The binder covers a surface of helices and loops on the MIP18 family-like domain-containing protein, where a nonpolar patch of proline, isoleucine and phenylalanine lies beside charged and polar residues.

Target sequence: MVTVDEVTRELEKVVDPEIGLPITEMHLVDEIDIKEDGILFIRYHLTAPFCPPIFAEDIGMNIRQLTSKLDGVKKVTVILHGHALANEINQRVNPDYTPPPSP

The binder is a nanobody, starting from: QVQLVESGGGLVQAGGSLRLSCAASGSIPSDNYMGWYRQAPGKERELVAAIYSDGLTFYADSVKGRFTISRDNAKNTVYLQMNSLKPEDTAVYYCNFINIYYVGLLQRLDNYWGKGTPVTVSS

The two are predicted to dock like this:
Amino acid sequence: MVTVDEVTRELEKVVDPEIGLPITEMHLVDEIDIKEDGILFIRYHLTAPFCPPIFAEDIGMNIRQLTSKLDGVKKVTVILHGHALANEINQRVNPDYTPPPSP
Amino acid sequence: QVQLVESGGGLVQAGGSLRLSCAASGSIPSDNYMGWYRQAPGKERELVAAIYSDGLTFYADSVKGRFTISRDNAKNTVYLQMNSLKPEDTAVYYCNFINIYYVGLLQRLDNYWGKGTPVTVSS
């Protein structure tokens, strides 16, 4: 079964493309949720809600790509929150993403 | 390398329209992202609108319904049609081009900016 330490080690390889620091050092990873069946949920944010959407997508894509390779991982869902375009970015990062209803 | 040439800025009355253009030239990869940012004096640069090479668009809430981004992939040119302009839209508008490439499994970005084109909306 994949561990939080194994997931965190992969996340340390993901850098913010604007700042160039690991997202873990920047405290951008808010949740790592590992299910027994190898389903992984990772929630992250950015330093500002209006960061260029391509930077937010870059982070999310790299999180999913690196953690999907871990032994015992079957599916990874990577959720950006707090960004003005979070729904659009989550759709690009996650094939099966369903946006929450509008308020 | 990528060179960006912006045009279409100027002075316009409130309620008027302007169309900005930005042509990208040089070594243009097929997977890229183009957009418009703006910066008013004393404020941070903010996203206005963006478009991926596959046609997916994003807009800031403050311009939705008034501004339209489009691109001509054959000319590697992005356009911003700005309608119903307000004094609050006064800023320097910057073209942005991002090349998307991969090193192994990791996505990487090369980021290019235009020199900016001033837009002044008078009341």
């Amino acid at each position: 079964m994949v561990t939080v330490d194994e997931v965190t080690r992969e996340l340390e390889k993901v850098v913010d493309p604007e700042i160039g620091l690991p997202i873990t050092e920047m405290h951008l990873v808010d949740e790592i949720d590992i299910k027994e069946d190898g389903i992984l949920f990772i929630r992250y944010h950015l330093t500002a809600p209006f960061c260029p959407p391509i930077f937010a997508e870059d982070i999310g894509m790299n999180i999913r790509q690196l953690t999907s390779k871990l032994d015992g991982v079957k599916k990874v869902t990577v959720i950006l929150h707090g960004h003005a375009l979070a729904n659009e970015i989550n759709q690009r990062v996650n094939p099966d993403y369903t946006p929450p209803p509008s308020p | 390398q990528v060179q960006l040439v912006e045009s279409g800025g100027g002075l316009v009355q409130a309620g008027g329209s302007l169309r900005l253009s930005c042509a990208a030239s040089g070594s243009i990869p097929s997977d890229n992202y183009m957009g418009w940012y703006r910066q008013a004096p004393g404020k941070e640069r903010e996203l206005v609108a963006a478009i991926y090479s596959d046609g997916l668009t994003f807009y800031a809430d403050s311009v939705k319904g008034r501004f339209t981004i489009s691109r001509d992939n054959a000319k590697n040119t992005v356009y911003l049609q700005m309608n119903s302009l307000k004094p609050e839209d006064t800023a320097v508008y910057y073209c942005n081009f991002i090349n998307i490439y991969y090193v192994g499994l990791l996505q990487r970005l090369d980021n290019y900016w235009g020199k900016g084109t001033p837009v002044t909306v008078s009341s």

Numbering runs sequentially along each chain, not by an antibody scheme. Each mutant carries replacements in the binder and is compared with the reference, the best design so far. All structures and binding effects here are computed, not measured.

Problem 1. What follows from Y52Q in CDR2 with L106Y in CDR3?

Solution. The mutant is predicted to bind worse, so the starting design remains the reference. Binder Tyr52 lies against target Ile54 and Arg92 and hydrogen-bonds to Glu57, while binder Leu106 meets target Asn62 and Leu66. The mutant cannot be placed reliably, leaving its contacts unknown.

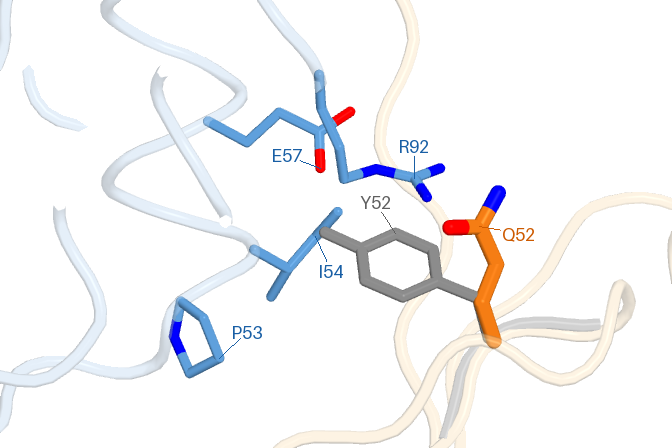
Y52Q laid onto the reference pose, with the old side chain gray, the new one orange, and target Ile54, Glu57 and Arg92 blue. These views use one predicted model apiece and draw its polar contacts as dashes; only those that persist from model to model count as bonds in the text.

Problem 2. What if L106Y is paired with neighboring Q107R?

Solution. This pair is predicted to boost binding and is carried forward. Binder Tyr106 keeps leucine's partners, reaches target Val14 and hydrogen-bonds to the Val15 backbone. Where binder Gln107 hydrogen-bonds to target Asp58, arginine forms salt bridges with Glu57 and Asp58 and leans on Met61, retaining a backbone hydrogen bond to Asn62. Positive charge plausibly suits this acidic spot, though either replacement could supply the gain.

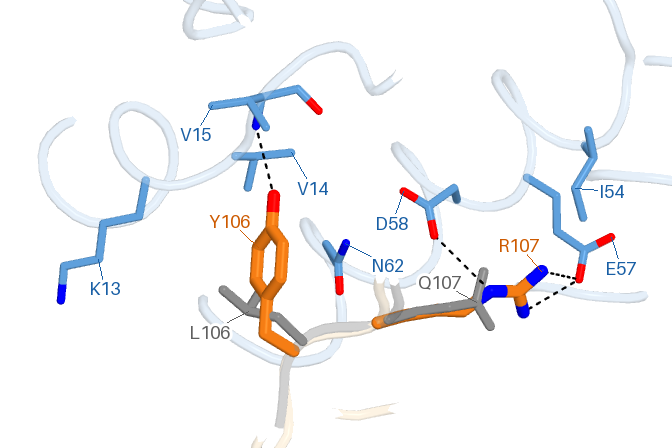
L106Y and Q107R with target Val14, Val15, Glu57, Asp58 and Asn62.

Problem 3. How do L105P and Y106L in CDR3 fare?

Solution. They are predicted to diminish binding and are dropped. Binder position 105 trades target Lys69 for Gln65 and Leu66, while leucine at 106 gives up target Val14 and Val15. The lost reach may matter, as may proline's constraint on the loop.

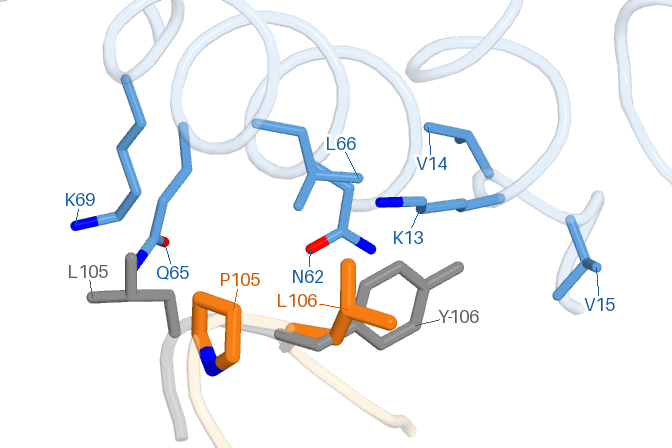
L105P and Y106L with target Val14, Val15, Gln65, Leu66 and Lys69.

Problem 4. What comes of D54L and F58L in CDR2 with L109A in CDR3?

Solution. The mutant is predicted to bind far worse and is rejected, with no dependable pose. In the reference, binder Asp54 pairs with target Arg92, binder Phe58 covers target Phe50, Pro53 and Leu85, and binder Leu109 nestles among target Pro17, Ile54, Phe55 and Asp58. Removing a charge and shrinking nonpolar side chains could undermine any of these sites.

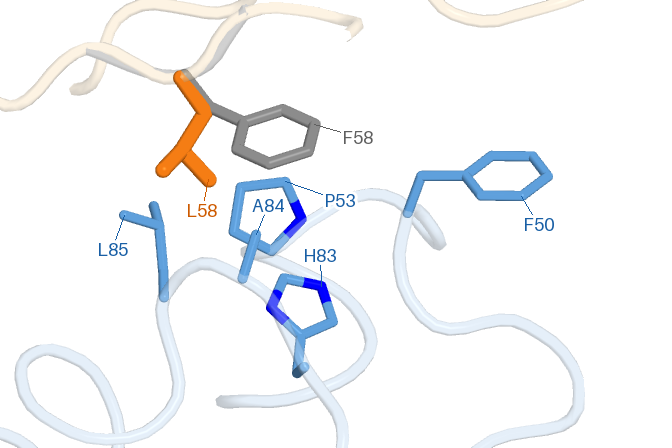
F58L overlaid on the reference pose, near target Phe50, Pro53 and Leu85.

Problem 5. What does L56F in CDR2 do alone?

Solution. It is predicted to be tolerated without benefit, so the reference stands. Binder Leu56 touches target Glu88 and Arg92, whereas the larger phenylalanine meets only Arg92.

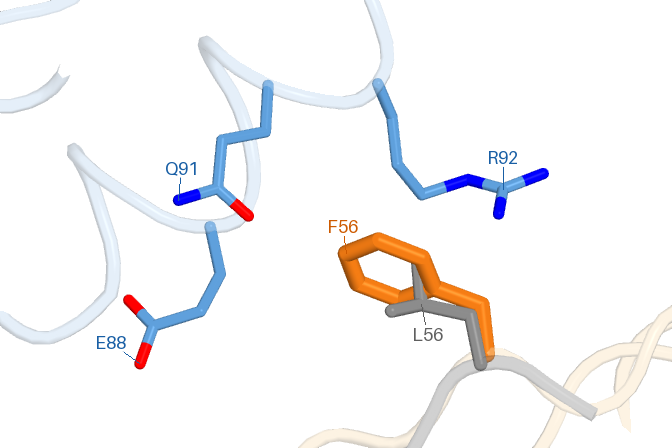
L56F beside target Glu88 and Arg92, with the reference laid onto the new pose.

Problem 6. And if F58Y accompanies L56F?

Solution. Together they are predicted to be advantageous, and both enter the reference. Binder Tyr58 keeps target Pro53 and Leu85, exchanges Phe50 for Glu88 and Ile89, and hydrogen-bonds to Glu57. Binder Phe56 rests on target Glu88 and Arg92. Since L56F alone changes little, the added hydroxyl probably drives the gain, at least alongside Phe56.

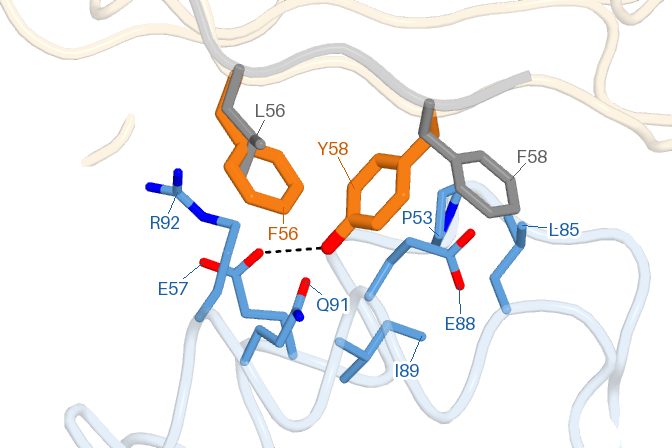
F58Y and L56F with target Glu57, Glu88, Ile89 and Arg92, the reference overlaid on the new pose.

Problem 7. What is the effect of Y106E with L109G?

Solution. The pair is predicted to diminish binding sharply and is discarded. Binder Glu106 touches only target Val15. Binder Gly109 gains a backbone hydrogen bond with target Pro17 but has no side chain to cover Ile54 and Phe55. Binder Arg107 also loses its salt bridge to target Glu57. The new contacts apparently cannot make up for these losses.

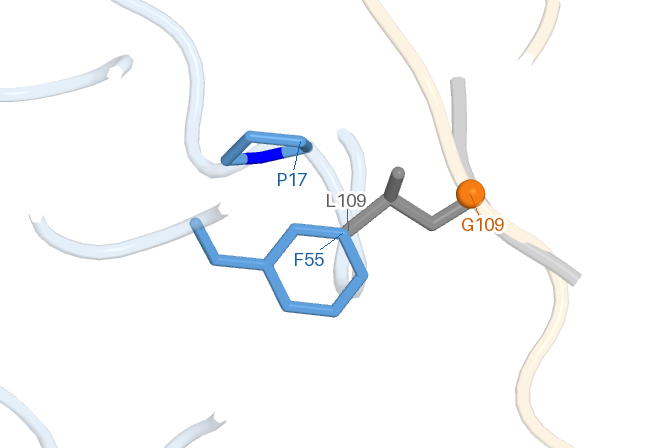
L109G near target Pro17 and Phe55, with the reference laid onto the new pose.

Problem 8. How does a mutant with Y52W and R107K compare?

Solution. It is predicted to bind far worse, leaving the reference unchanged. Binder Trp52 retains much of tyrosine's role, including a hydrogen bond to target Glu57. Binder Lys107 keeps only target Asp58, and neighboring binder Tyr106 loses target Val14, Val15 and Asn62. Arginine's broad charged tip may organize this loop better than lysine, though tryptophan's bulk could also contribute.

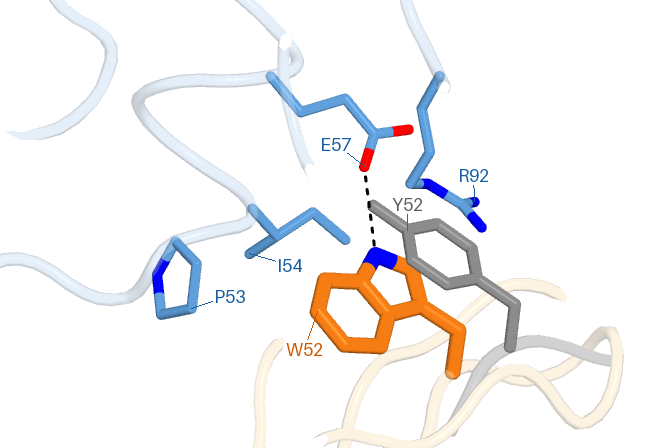
Y52W with target Pro53, Ile54, Glu57 and Arg92.

Problem 9. What about Y106H by itself?

Solution. This replacement is predicted to be severely damaging and is not kept. Binder His106 touches target Leu66 but loses Val14, Asn62 and the hydrogen bond to Val15. The effect is isolated to this position, and suggests that the smaller ring cannot span the site as tyrosine does.

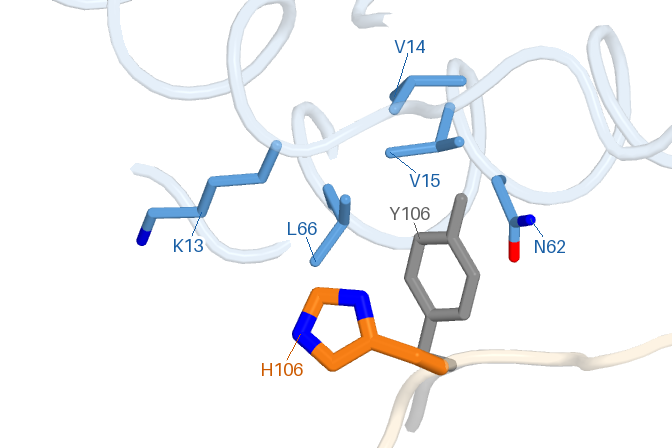
Y106H with target Val14, Val15, Asn62 and Leu66.

Problem 10. What happens with Y33W in CDR1, Y106K and L109Y?

Solution. Predicted binding is greatly diminished, and the reference holds. There, binder Tyr33 and Leu109 both touch target Ile54. Larger rings might crowd that area, and lysine removes the aromatic ring at binder position 106, but without a trustworthy pose these remain guesses.

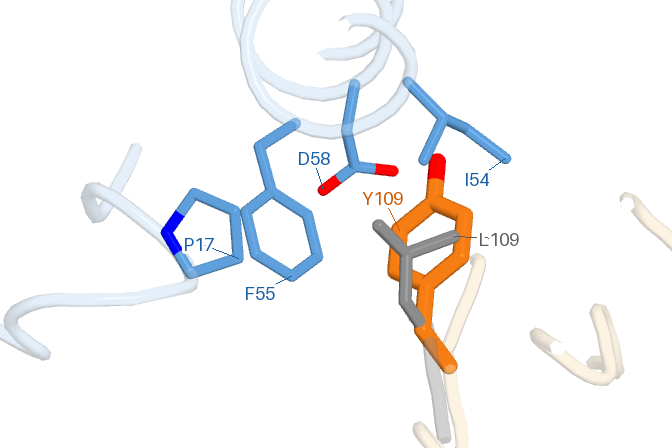
L109Y laid onto the reference pose, among target Pro17, Ile54, Phe55 and Asp58.

Problem 11. How do N96R and L109V in CDR3 affect the design?

Solution. They are predicted to be highly damaging and are set aside. Binder Asn96 has no lasting target contact, and the mutant's placement is uncertain. Arginine might disturb the loop's base, or valine might be too short to fill leucine's place.

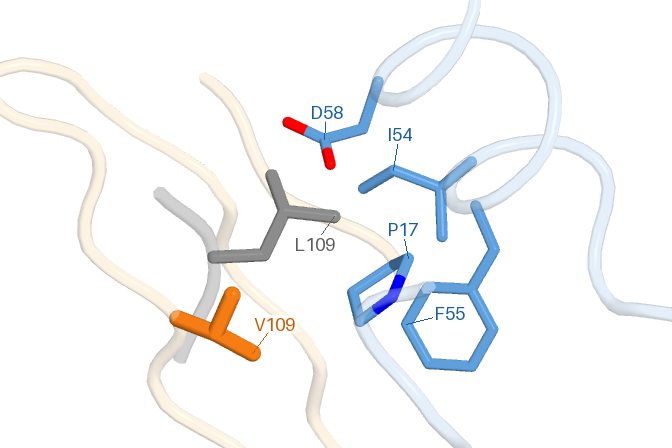
L109V with target Pro17, Ile54, Phe55 and Asp58.

Problem 12. What results from Y33I with L109F?

Solution. The mutant is predicted to bind about as well as the reference, which stays. Binder Ile33 still meets target Ile54, and binder Phe109 keeps all of leucine's partners. Elsewhere, binder Tyr58 gains contacts while Tyr52 loses some. Both replaced positions seem to accept another sizeable nonpolar side chain.

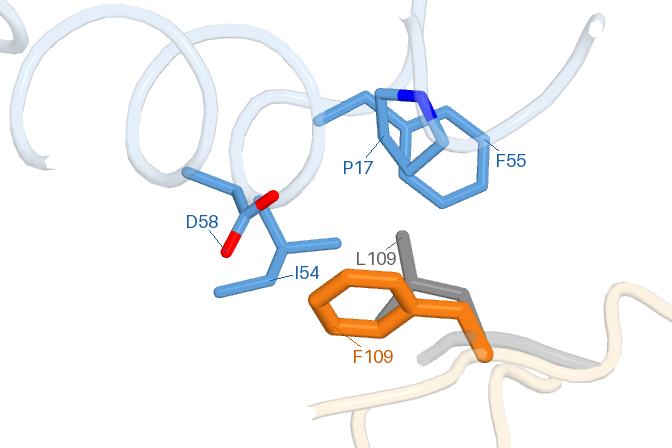
L109F among target Pro17, Ile54, Phe55 and Asp58, the reference overlaid on the new pose.

Problem 13. What does Y59W in CDR2 do?

Solution. It is predicted to boost binding and joins the reference. Old and new side chains alike only graze target Leu85, so the contacts do not explain the gain.

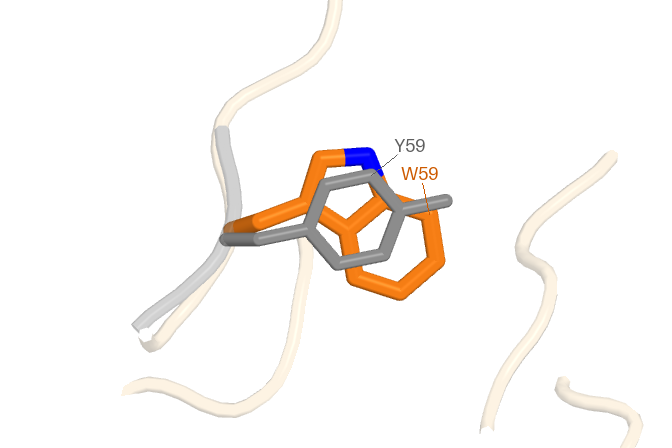
Y59W, with no target residue near enough to draw.

Problem 14. How do F56T, Y58F and Y106L fare together?

Solution. This mutant is predicted to bind much worse and is dropped. Binder Thr56 hydrogen-bonds to target Arg92 but leaves Glu88. Binder Phe58 loses target Glu57 and Ile89, and binder Leu106 loses target Val14 and Val15. Giving up the tyrosines' packing and hydrogen bonds probably outweighs what threonine adds.

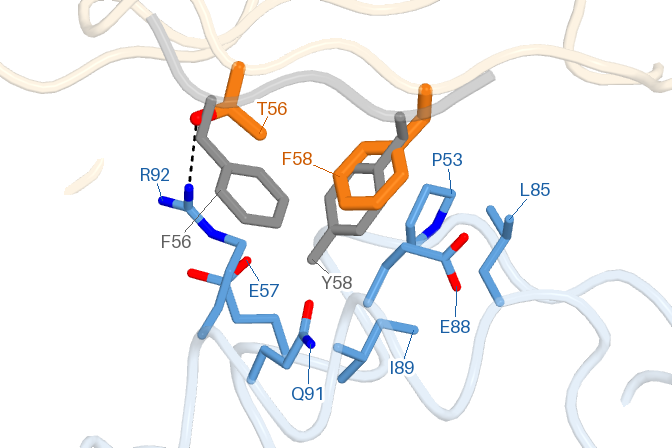
F56T and Y58F with target Glu57, Glu88, Ile89 and Arg92.

Problem 15. What follows from P29D in CDR1, Y58W in CDR2 and V103T in CDR3?

Solution. The mutant is predicted to bind better and becomes the reference. Binder Trp58 forfeits the hydrogen bond to target Glu57 but keeps tyrosine's packing and extends it to Arg92. Binder Arg45 gains a salt bridge with target Glu18, while binder Asp54 loses its bridge to target Arg92. The broader ring is a plausible cause, although binder positions 29 and 103, without steady contacts before or after, could act indirectly.

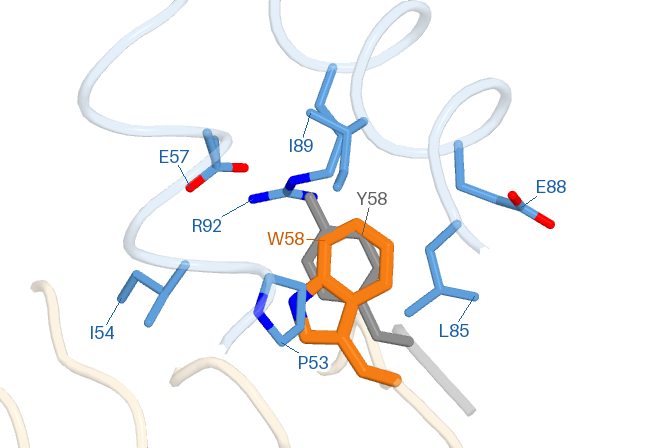
Y58W with target Pro53, Leu85, Glu88, Ile89 and Arg92.

Problem 16. What is the effect of Y33P, Y52P and L109F?

Solution. The combination is predicted to diminish binding greatly and is rejected. No reliable pose emerges. Because L109F is tolerated alongside Y33I, suspicion falls on the prolines, which remove rings lying against target Ile54 and may distort the binder's backbone.

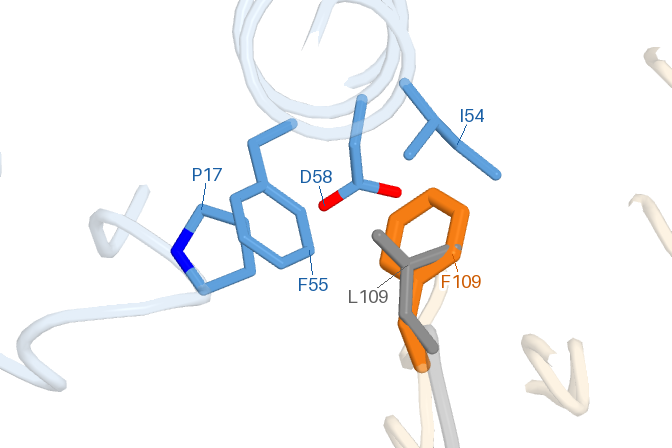
L109F laid onto the reference pose, near target Pro17, Ile54, Phe55 and Asp58.

The best design is the mutant of Problem 15, predicted to bind far better than the start, with a confidently modelled interface. It carries P29D, L56F, F58W, Y59W, V103T, L106Y and Q107R.

Final sequence: QVQLVESGGGLVQAGGSLRLSCAASGSIDSDNYMGWYRQAPGKERELVAAIYSDGFTWWADSVKGRFTISRDNAKNTVYLQMNSLKPEDTAVYYCNFINIYYTGLYRRLDNYWGKGTPVTVSS

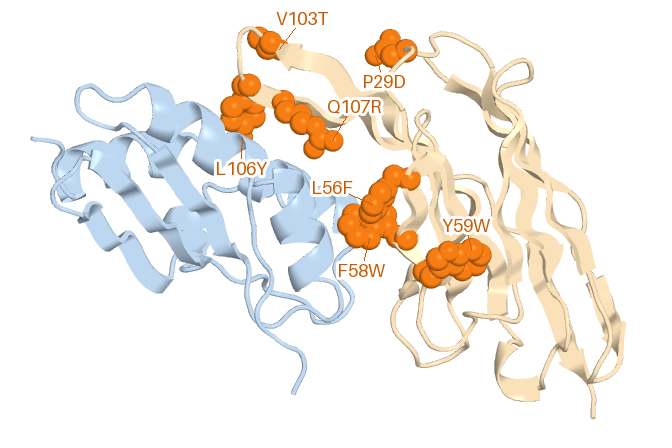
The final complex, with the target pale blue, the binder pale orange and the replaced side chains as orange spheres.

The predictions favor a binder that covers the nonpolar patch around target Pro53, Ile54 and Phe55 and matches the polar groups nearby. In binder CDR3, that means tyrosine at 106 to reach the target's Val15 backbone, arginine at 107 for target Glu57 and Asp58, and leucine or phenylalanine at 109. In CDR2, they favor tyrosine at 52 and a large aromatic at 58, tyrosine or tryptophan, facing target Pro53, Leu85 and Ile89. Tryptophan at binder position 59 helps for unclear reasons, while 33 and 56 allow some nonpolar variation. Binder Tyr37, Leu47, Ile98 and Ile100 add packing but are untested.

The clearest thing to avoid is histidine at binder position 106. Combined replacements also argue, less directly, against leucine or charged residues there, lysine at 107, small side chains at 109, and proline at 33, 52 or 105.